Q: The target is a bacterial HTH arsR-type domain-containing protein.

Target sequence: MQDLKTVIKILKAISDEGRLRIISLLISKKDLCVCEIRDLIGLSQSTISSHLKKLENSGLVNFNKDGKWINYNLDPNLDPGTKKLLKNIISIIKDDPRIRDDLARLVNVNREDICNRQ

Starting binder: GPEEEAADAPQAAPVMLDFIAYQNGDGGMSMEQFAEGMVEKTSPRATLNLLKFFKRNYEDVFKTAMEAVKKNKRIKKYLGEYEKALAQ

Computed backbone of the complex, before any changes:
């Protein structure tokens, strides 16, 4: 059960094109690093890092370290109603070409190819 | 090349959106119904890319999708090719 103040904080955090695109990826795949998200969305690393920080501060996203990788995820303790809200929002915008392209490209993302800084 | 990626990419998007809907419980879709729809809607190449994605990320969905391949008369002829590609 979430209170009004928490819901307002969540709504503010997702009121951004870039942050909604990041949410669509994290709904669909666990353990994305910054470089994978940057590659998929096509924004600068500083912009992606700023978005991830805002999403983390809202309680929507967390991260953990796995060796050299920082893995971003939807917070596993998120209220089920909040998870349903996020998925419903993405479903409402299912025909948006950026959302469709992001999700299609996610299918073929390979961390070792993208994130080895070659 | 880019034309090949564009042709496969459009087929993957509806499947990934269906997967979000499945995860959300929309319409009471079972994992089997999702997987059958995936195989039915996609070319053999797009099916393989999605099988690779689910093998890496959602093992239970992957296993259910492989069963859908085995049961689908149009796609099951690619099963050997898929098993070879997925073993890499």
């Amino acid at each position: 059960m979430q209170d009004l103040k928490t819901v307002i904080k969540i709504l503010k955090a997702i009121s951004d094109e870039g942050r909604l695109r990041i949410i669509s990826l994290l709904i669909s795949k666990k353990d994305l690093c910054v470089c994978e998200i940057r590659d998929l969305i096509g924004l600068s690393q500083s912009t992606i890092s700023s978005h991830l920080k805002k999403l983390e501060n809202s309680g929507l996203v967390n991260f953990n370290k796995d060796g050299k990788w920082i893995n971003y995820n939807l917070d596993p303790n998120l209220d089920p109603g909040t998870k349903k809200l996020l998925k419903n929002i993405i479903s409402i915008i299912k025909d948006d070409p950026r959302i469709r392209d992001d999700l299609a490209r996610l299918v073929n993302v390979n961390r070792e190819d993208i994130c080895n800084r070659q | 090349g880019p034309e090949e990626e564009a042709a496969d990419a459009p087929q993957a998007a509806p499947v990934m959106l269906d997967f979000i809907a499945y995860q959300n419980g929309d319409g009471g879709m079972s994992m089997e119904q999702f997987a059958e729809g995936m195989v039915e809607k996609t070319s053999p190449r797009a099916t393989l890319n999605l099988l690779k994605f689910f093998k890496r990320n959602y093992e239970d969905v992957f296993k259910t999708a492989m069963e859908a391949v085995k049961k689908n008369k149009r796609i099951k002829k690619y099963l050997g090719e898929y098993e070879k590609a997925l073993a890499q």

A: All structures and changes in binding discussed here are predictions, not measurements.

Q: The first step is F53W. What does it do?

A: The binder's Phe53, in helix 3, rests against the target's Lys29 and Val107. With tryptophan there, predicted affinity is much lower, so the starting design remains the running best. Trp53 keeps both contacts, reaches target Leu106 and hydrogen-bonds to its backbone. These gains don't explain the loss, though the larger ring may be awkward to accommodate.

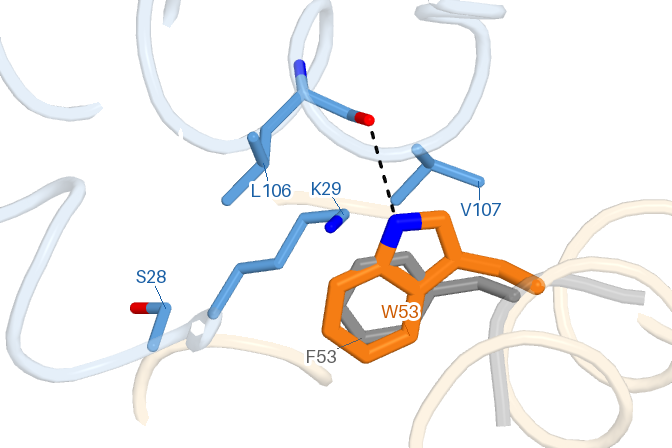
F53W, with the old side chain in gray, the new one in orange, and target Ser28, Lys29, Leu106 and Val107 in blue. In every panel, a dashed line is a polar contact in that particular model; the text counts only contacts that most of the models share.

Q: What about A13M, in the binder's helix 1?

A: Ala13 sits against the target's Arg100. The mutation is computed to be strongly unfavorable and is dropped. The variant has no reliably modelled bound position, so its contacts are unknown. Possibly only a small side chain fits here.

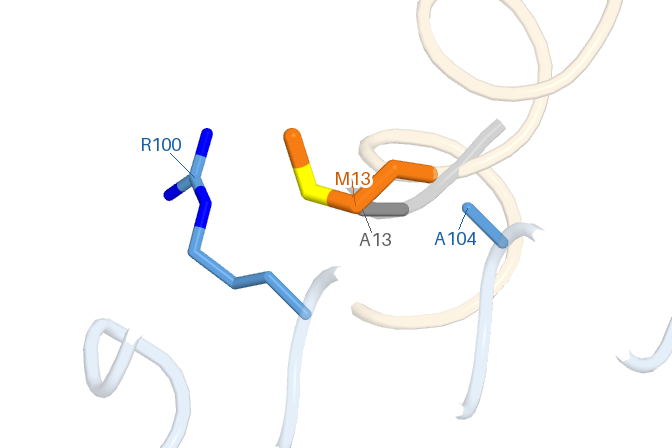
A13M, shown with target Arg100 and Ala104.

Q: How does Y58F fare?

A: Tyr58, in a binder loop, lies against the target's Ser28 and hydrogen-bonds to its backbone. The modelled interaction gets much weaker, and tyrosine stays. Phe58 still touches Ser28 but lacks the hydroxyl needed for the hydrogen bond. Since the ring is otherwise the same, that bond probably matters a great deal.

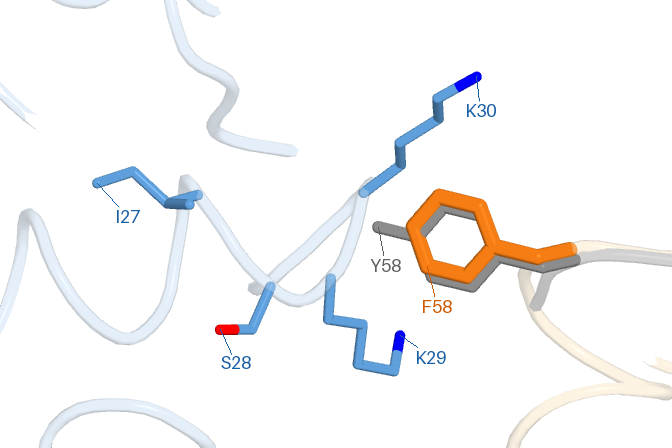
Y58F beside target Ile27, Ser28, Lys29 and Lys30.

Q: What happens with L17N?

A: Leu17, in binder helix 1, packs against the target's Lys94, Arg100 and Leu103. Asparagine is predicted to impair binding severely and is not kept. Of those partners, Asn17 retains only Lys94. Elsewhere, target Lys84 gains a salt bridge with binder Asp26 and loses its packing with binder Asn24. A polar amide likely cannot replace leucine against Leu103 and the hydrocarbon stretch of Arg100.

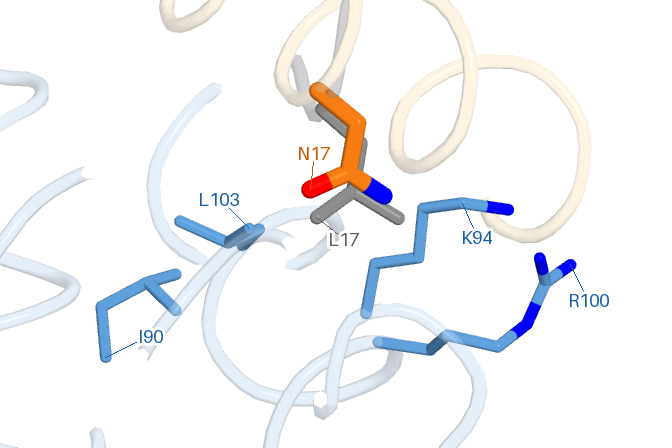
L17N among target Ile90, Lys94, Arg100 and Leu103.

Q: And A13R?

A: This puts a long, positive side chain where the binder's alanine meets target Arg100. Predicted affinity is far lower, so alanine remains. No dependable model of the complex emerges. Charge repulsion could contribute, but neutral methionine also fares badly, making size the simpler explanation.

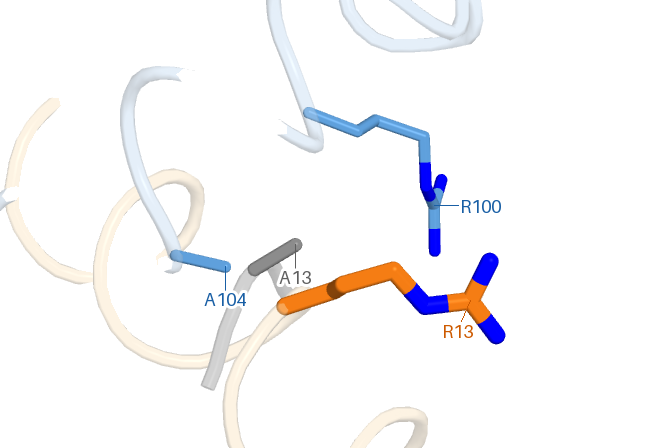
A13R near target Arg100 and Ala104.

Q: What does L50M do in the binder's helix 3?

A: Leu50 touches the target's Val107. The swap is computed to be unfavorable, leaving the running best unchanged. Met50 touches the same valine, so the contacts don't reveal why. Leucine's branched, less flexible side chain may fit more snugly.

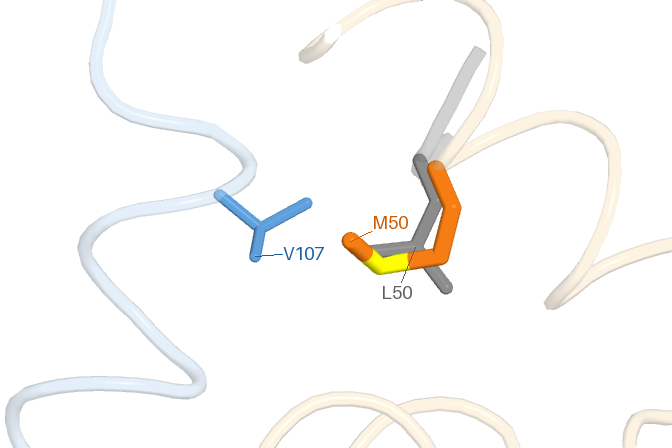
L50M next to target Val107.

Q: How about F53L?

A: Leucine replaces the binder's aromatic ring against target Lys29 and Val107. The modelled interaction gets far weaker, and the mutation is discarded. The binder can no longer be placed with confidence. Taken with tryptophan, this suggests that hydrophobicity alone is insufficient and the site prefers phenylalanine's shape.

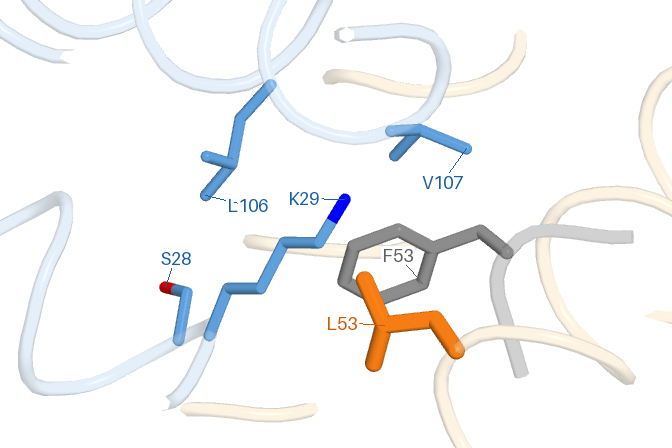
F53L with target Ser28, Lys29, Leu106 and Val107.

Q: What comes of L17E?

A: The binder's Leu17 contacts two positive target residues, Lys94 and Arg100, along with Leu103. Glutamate is computed to be highly unfavorable, so leucine is retained. The bound arrangement is too uncertain to assign contacts. Nearby positive charges need not make a site suitable for an acid: burying a carboxylate beside Leu103 would probably cost more than pairing the charges returns.

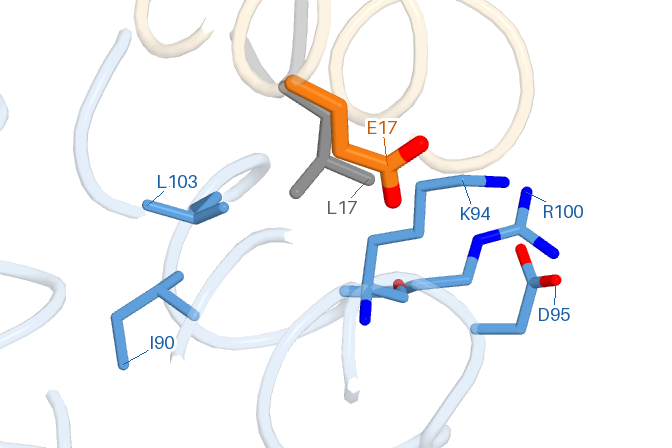
L17E amid target Ile90, Lys94, Asp95, Arg100 and Leu103.

Q: I20V removes a single carbon. What is the result?

A: Ile20, in binder helix 1, nestles against the target's Ile27, Lys87 and Leu103. Predicted affinity is much lower with valine, and isoleucine stays. Val20 merely grazes target Ser28 and Lys87. Isoleucine's extra reach appears necessary to meet the two hydrophobic partners, so even a conservative swap can be costly.

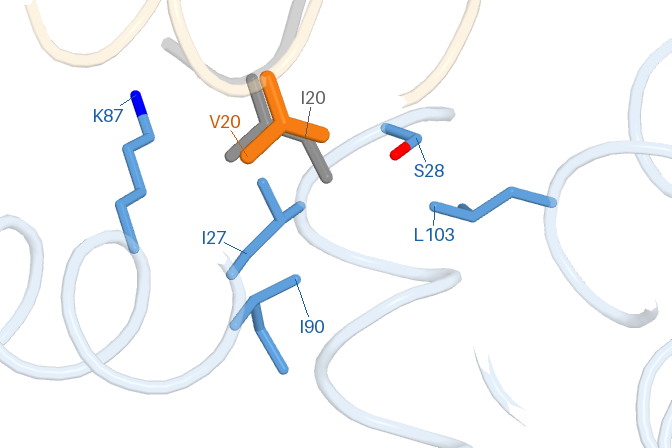
I20V with target Ile27, Ser28, Lys87, Ile90 and Leu103.

Q: What about A12M?

A: Ala12, in binder helix 1, touches the target's Ala104. Methionine is predicted to improve binding, and this variant becomes the running best. Met12 keeps that contact and extends to target Val107, while binder Glu5 now meets target Asn108. The longer side chain probably covers hydrophobic surface that alanine cannot reach. The same substitution one position along, at Ala13, apparently has no such room.

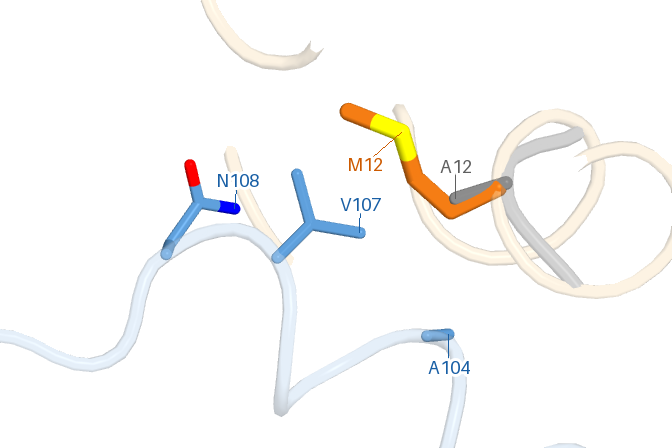
A12M alongside target Ala104, Val107 and Asn108.

Q: With A12M in place, what does M16R do?

A: The binder's Met16, also in helix 1, lies across target Leu103 and Val107. The modelled interaction gets much weaker, so arginine is not adopted. There is no trustworthy bound structure to inspect, but a charged group is likely a poor match for these two nonpolar side chains.

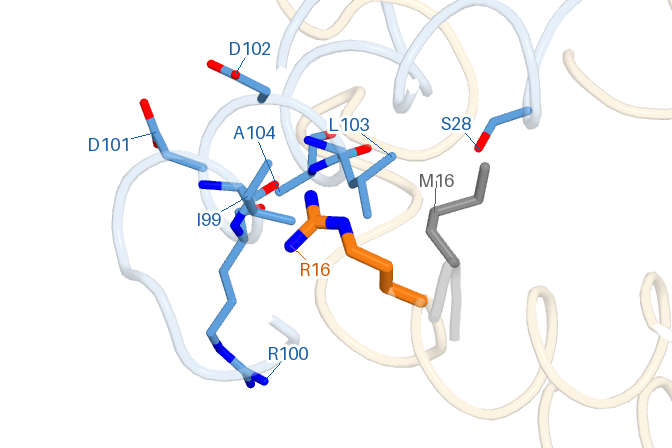
M16R laid onto the earlier design's pose, with target residues including Ser28, Arg100, Leu103 and Ala104.

Q: How does P14D turn out?

A: Pro14, in binder helix 1, only brushes the target's Arg100. The mutation is computed to be favorable, and the running best now carries A12M+P14D. Asp14 forms a salt bridge with Arg100, which also gains a hydrogen bond to the backbone of binder Pro10. Binder Glu5 loses its contact with target Asn108. The charge pair plausibly drives the gain, though removing a proline may also help the helix settle.

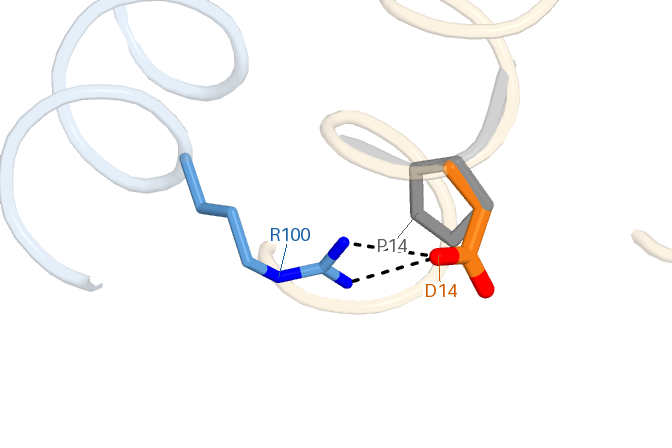
P14D beside target Arg100.

Q: And L17D on that background?

A: Aspartate replaces the binder leucine that meets target Lys94, Arg100 and Leu103. It is predicted to impair binding greatly and is set aside. Asp17 touches only Lys94, and binder Ile20 loses its packing against target Lys87 and Leu103. With asparagine and glutamate also faring poorly, the likely lesson is that this position needs nonpolar bulk, which may help seat its neighbor too.

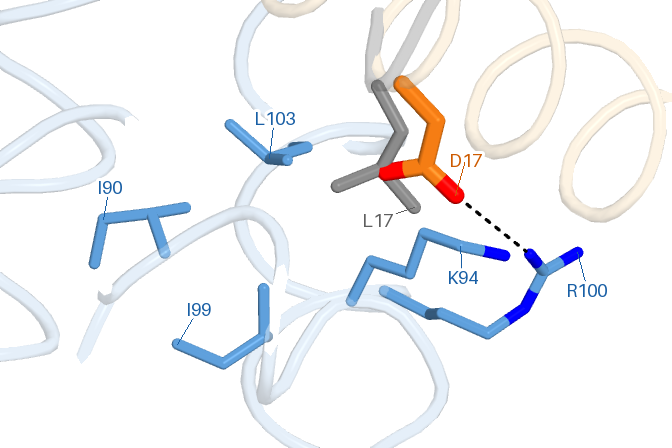
L17D among target Ile90, Lys94, Ile99, Arg100 and Leu103.

Q: What is the effect of D26Q?

A: Asp26, in a binder loop, makes only glancing contact with the target's Lys84, Asn88 and Ser91. Predicted affinity is about the same, and the running best stands. Gln26 hydrogen-bonds to Ser91, and binder Asn24 gains a hydrogen bond to the backbone of Lys84. Such bonds at the edge of an interface may do little more than replace bonds to water.

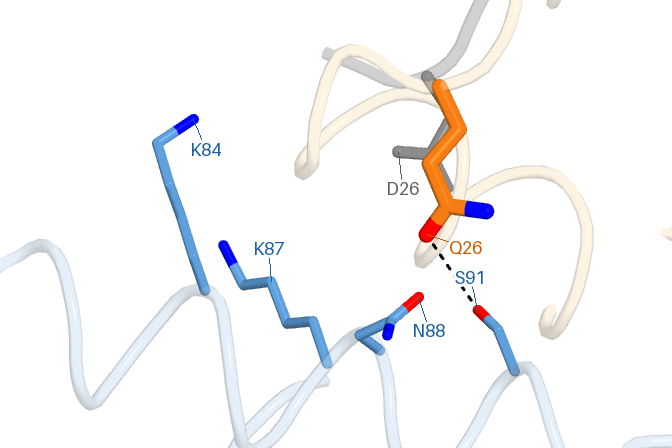
D26Q with target Lys84, Lys87, Asn88 and Ser91.

Q: What does N49T change?

A: In the running best, Asn49 of helix 3 leans on the target's Asn108. The modelled interaction is essentially unchanged, and threonine is not carried forward. Thr49 just skims target Val107 and Asn108, while binder Glu5 regains contact with Asn108. The asparagine's packing seems to contribute little.

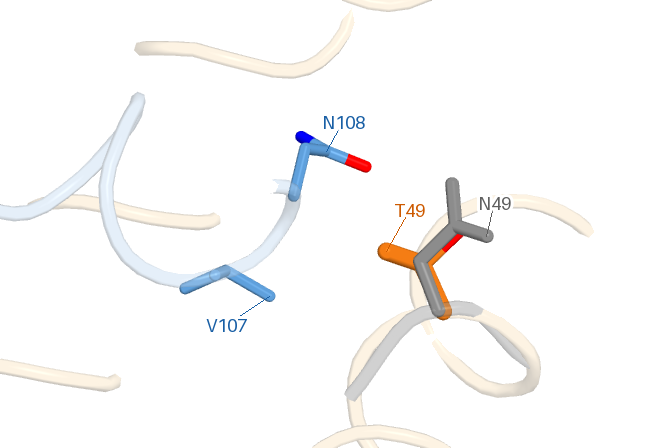
N49T near target Val107 and Asn108.

Q: How does F53I compare with the running best?

A: A branched aliphatic side chain takes over from the binder's ring against target Lys29 and Val107. This is computed to be very unfavorable, so phenylalanine stays. Ile53 keeps both partners, but other contacts shift. Binder Arg56 loses its hydrogen bond to the Val107 backbone, binder Ile20 leaves target Leu103, and binder Asn57 moves from target Lys29 to Lys30. Target Asn108 gains packing from binder Glu5 and a hydrogen bond from binder Asn49. Phenylalanine's particular shape may set how the wider interface sits.

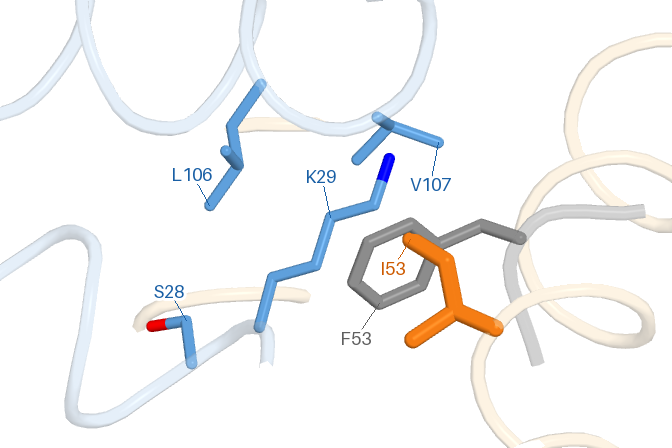
F53I beside target Ser28, Lys29, Leu106 and Val107.

Q: What happens with M16K?

A: The binder's Met16 covers target Leu103 and Val107. With lysine, predicted affinity is far lower, and methionine is kept. As with arginine, the binder's placement is uncertain. Lysine is long and flexible like methionine, which points to its charge as the probable problem.

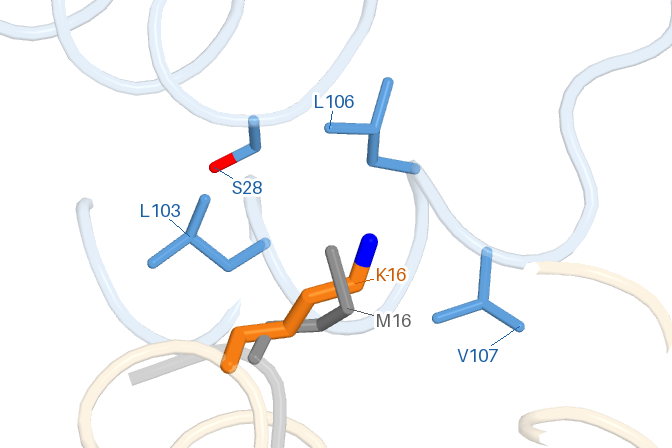
M16K with target Ser28, Leu103, Leu106 and Val107.

Q: And N49S?

A: This shortens the binder side chain that rests on target Asn108. The mutation is computed to be roughly neutral, so the running best is unchanged. Ser49 has only faint contact with target Val107 and Asn108. Like threonine, it suggests that this position tolerates different small polar residues.

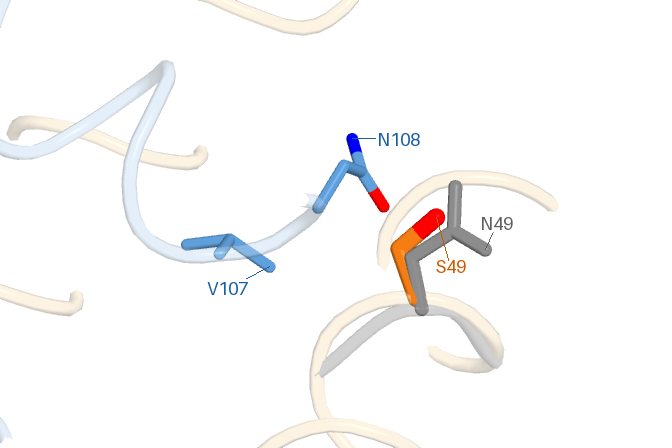
N49S next to target Val107 and Asn108.

Q: Which design is best overall?

A: It is A12M+P14D. Its predicted affinity is much higher than that of the starting binder, and its interface is modelled with confidence.

Final sequence: GPEEEAADAPQMADVMLDFIAYQNGDGGMSMEQFAEGMVEKTSPRATLNLLKFFKRNYEDVFKTAMEAVKKNKRIKKYLGEYEKALAQ

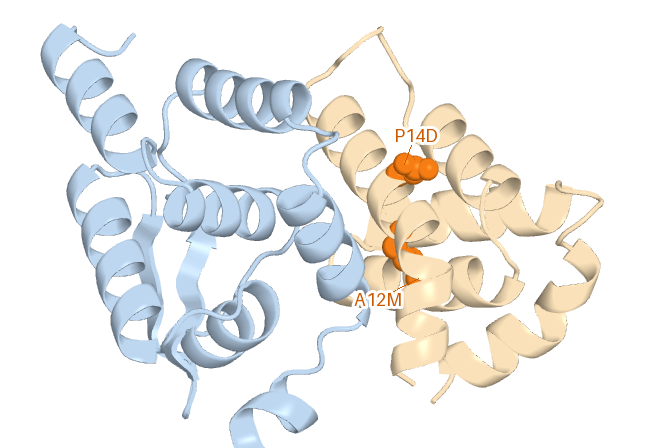
The whole final complex, with the target in pale blue, the binder in pale orange, and the side chains changed by A12M+P14D as orange spheres.

Q: What does this target want from a binder?

A: The predictions favor closely fitted nonpolar side chains over the target's Ile27, Leu103, Ala104 and Val107. Binder helix 1 supplies Met12, Met16, Leu17 and Ile20, while helix 3 adds Leu50 and the ring of Phe53. Around that core, they favor a small residue at binder position 13, an aspartate at 14 to pair with target Arg100, and a tyrosine at 58 whose hydroxyl can reach the backbone of target Ser28.

On the binder, they argue against positive charge at 16, polar or acidic residues at 17, long side chains at 13, a shorter one at 20, methionine at 50, and a larger ring or an aliphatic replacement at 53. The polar swaps tried at binder positions 26 and 49 leave predicted binding about where it is, so these look like the more forgiving sites.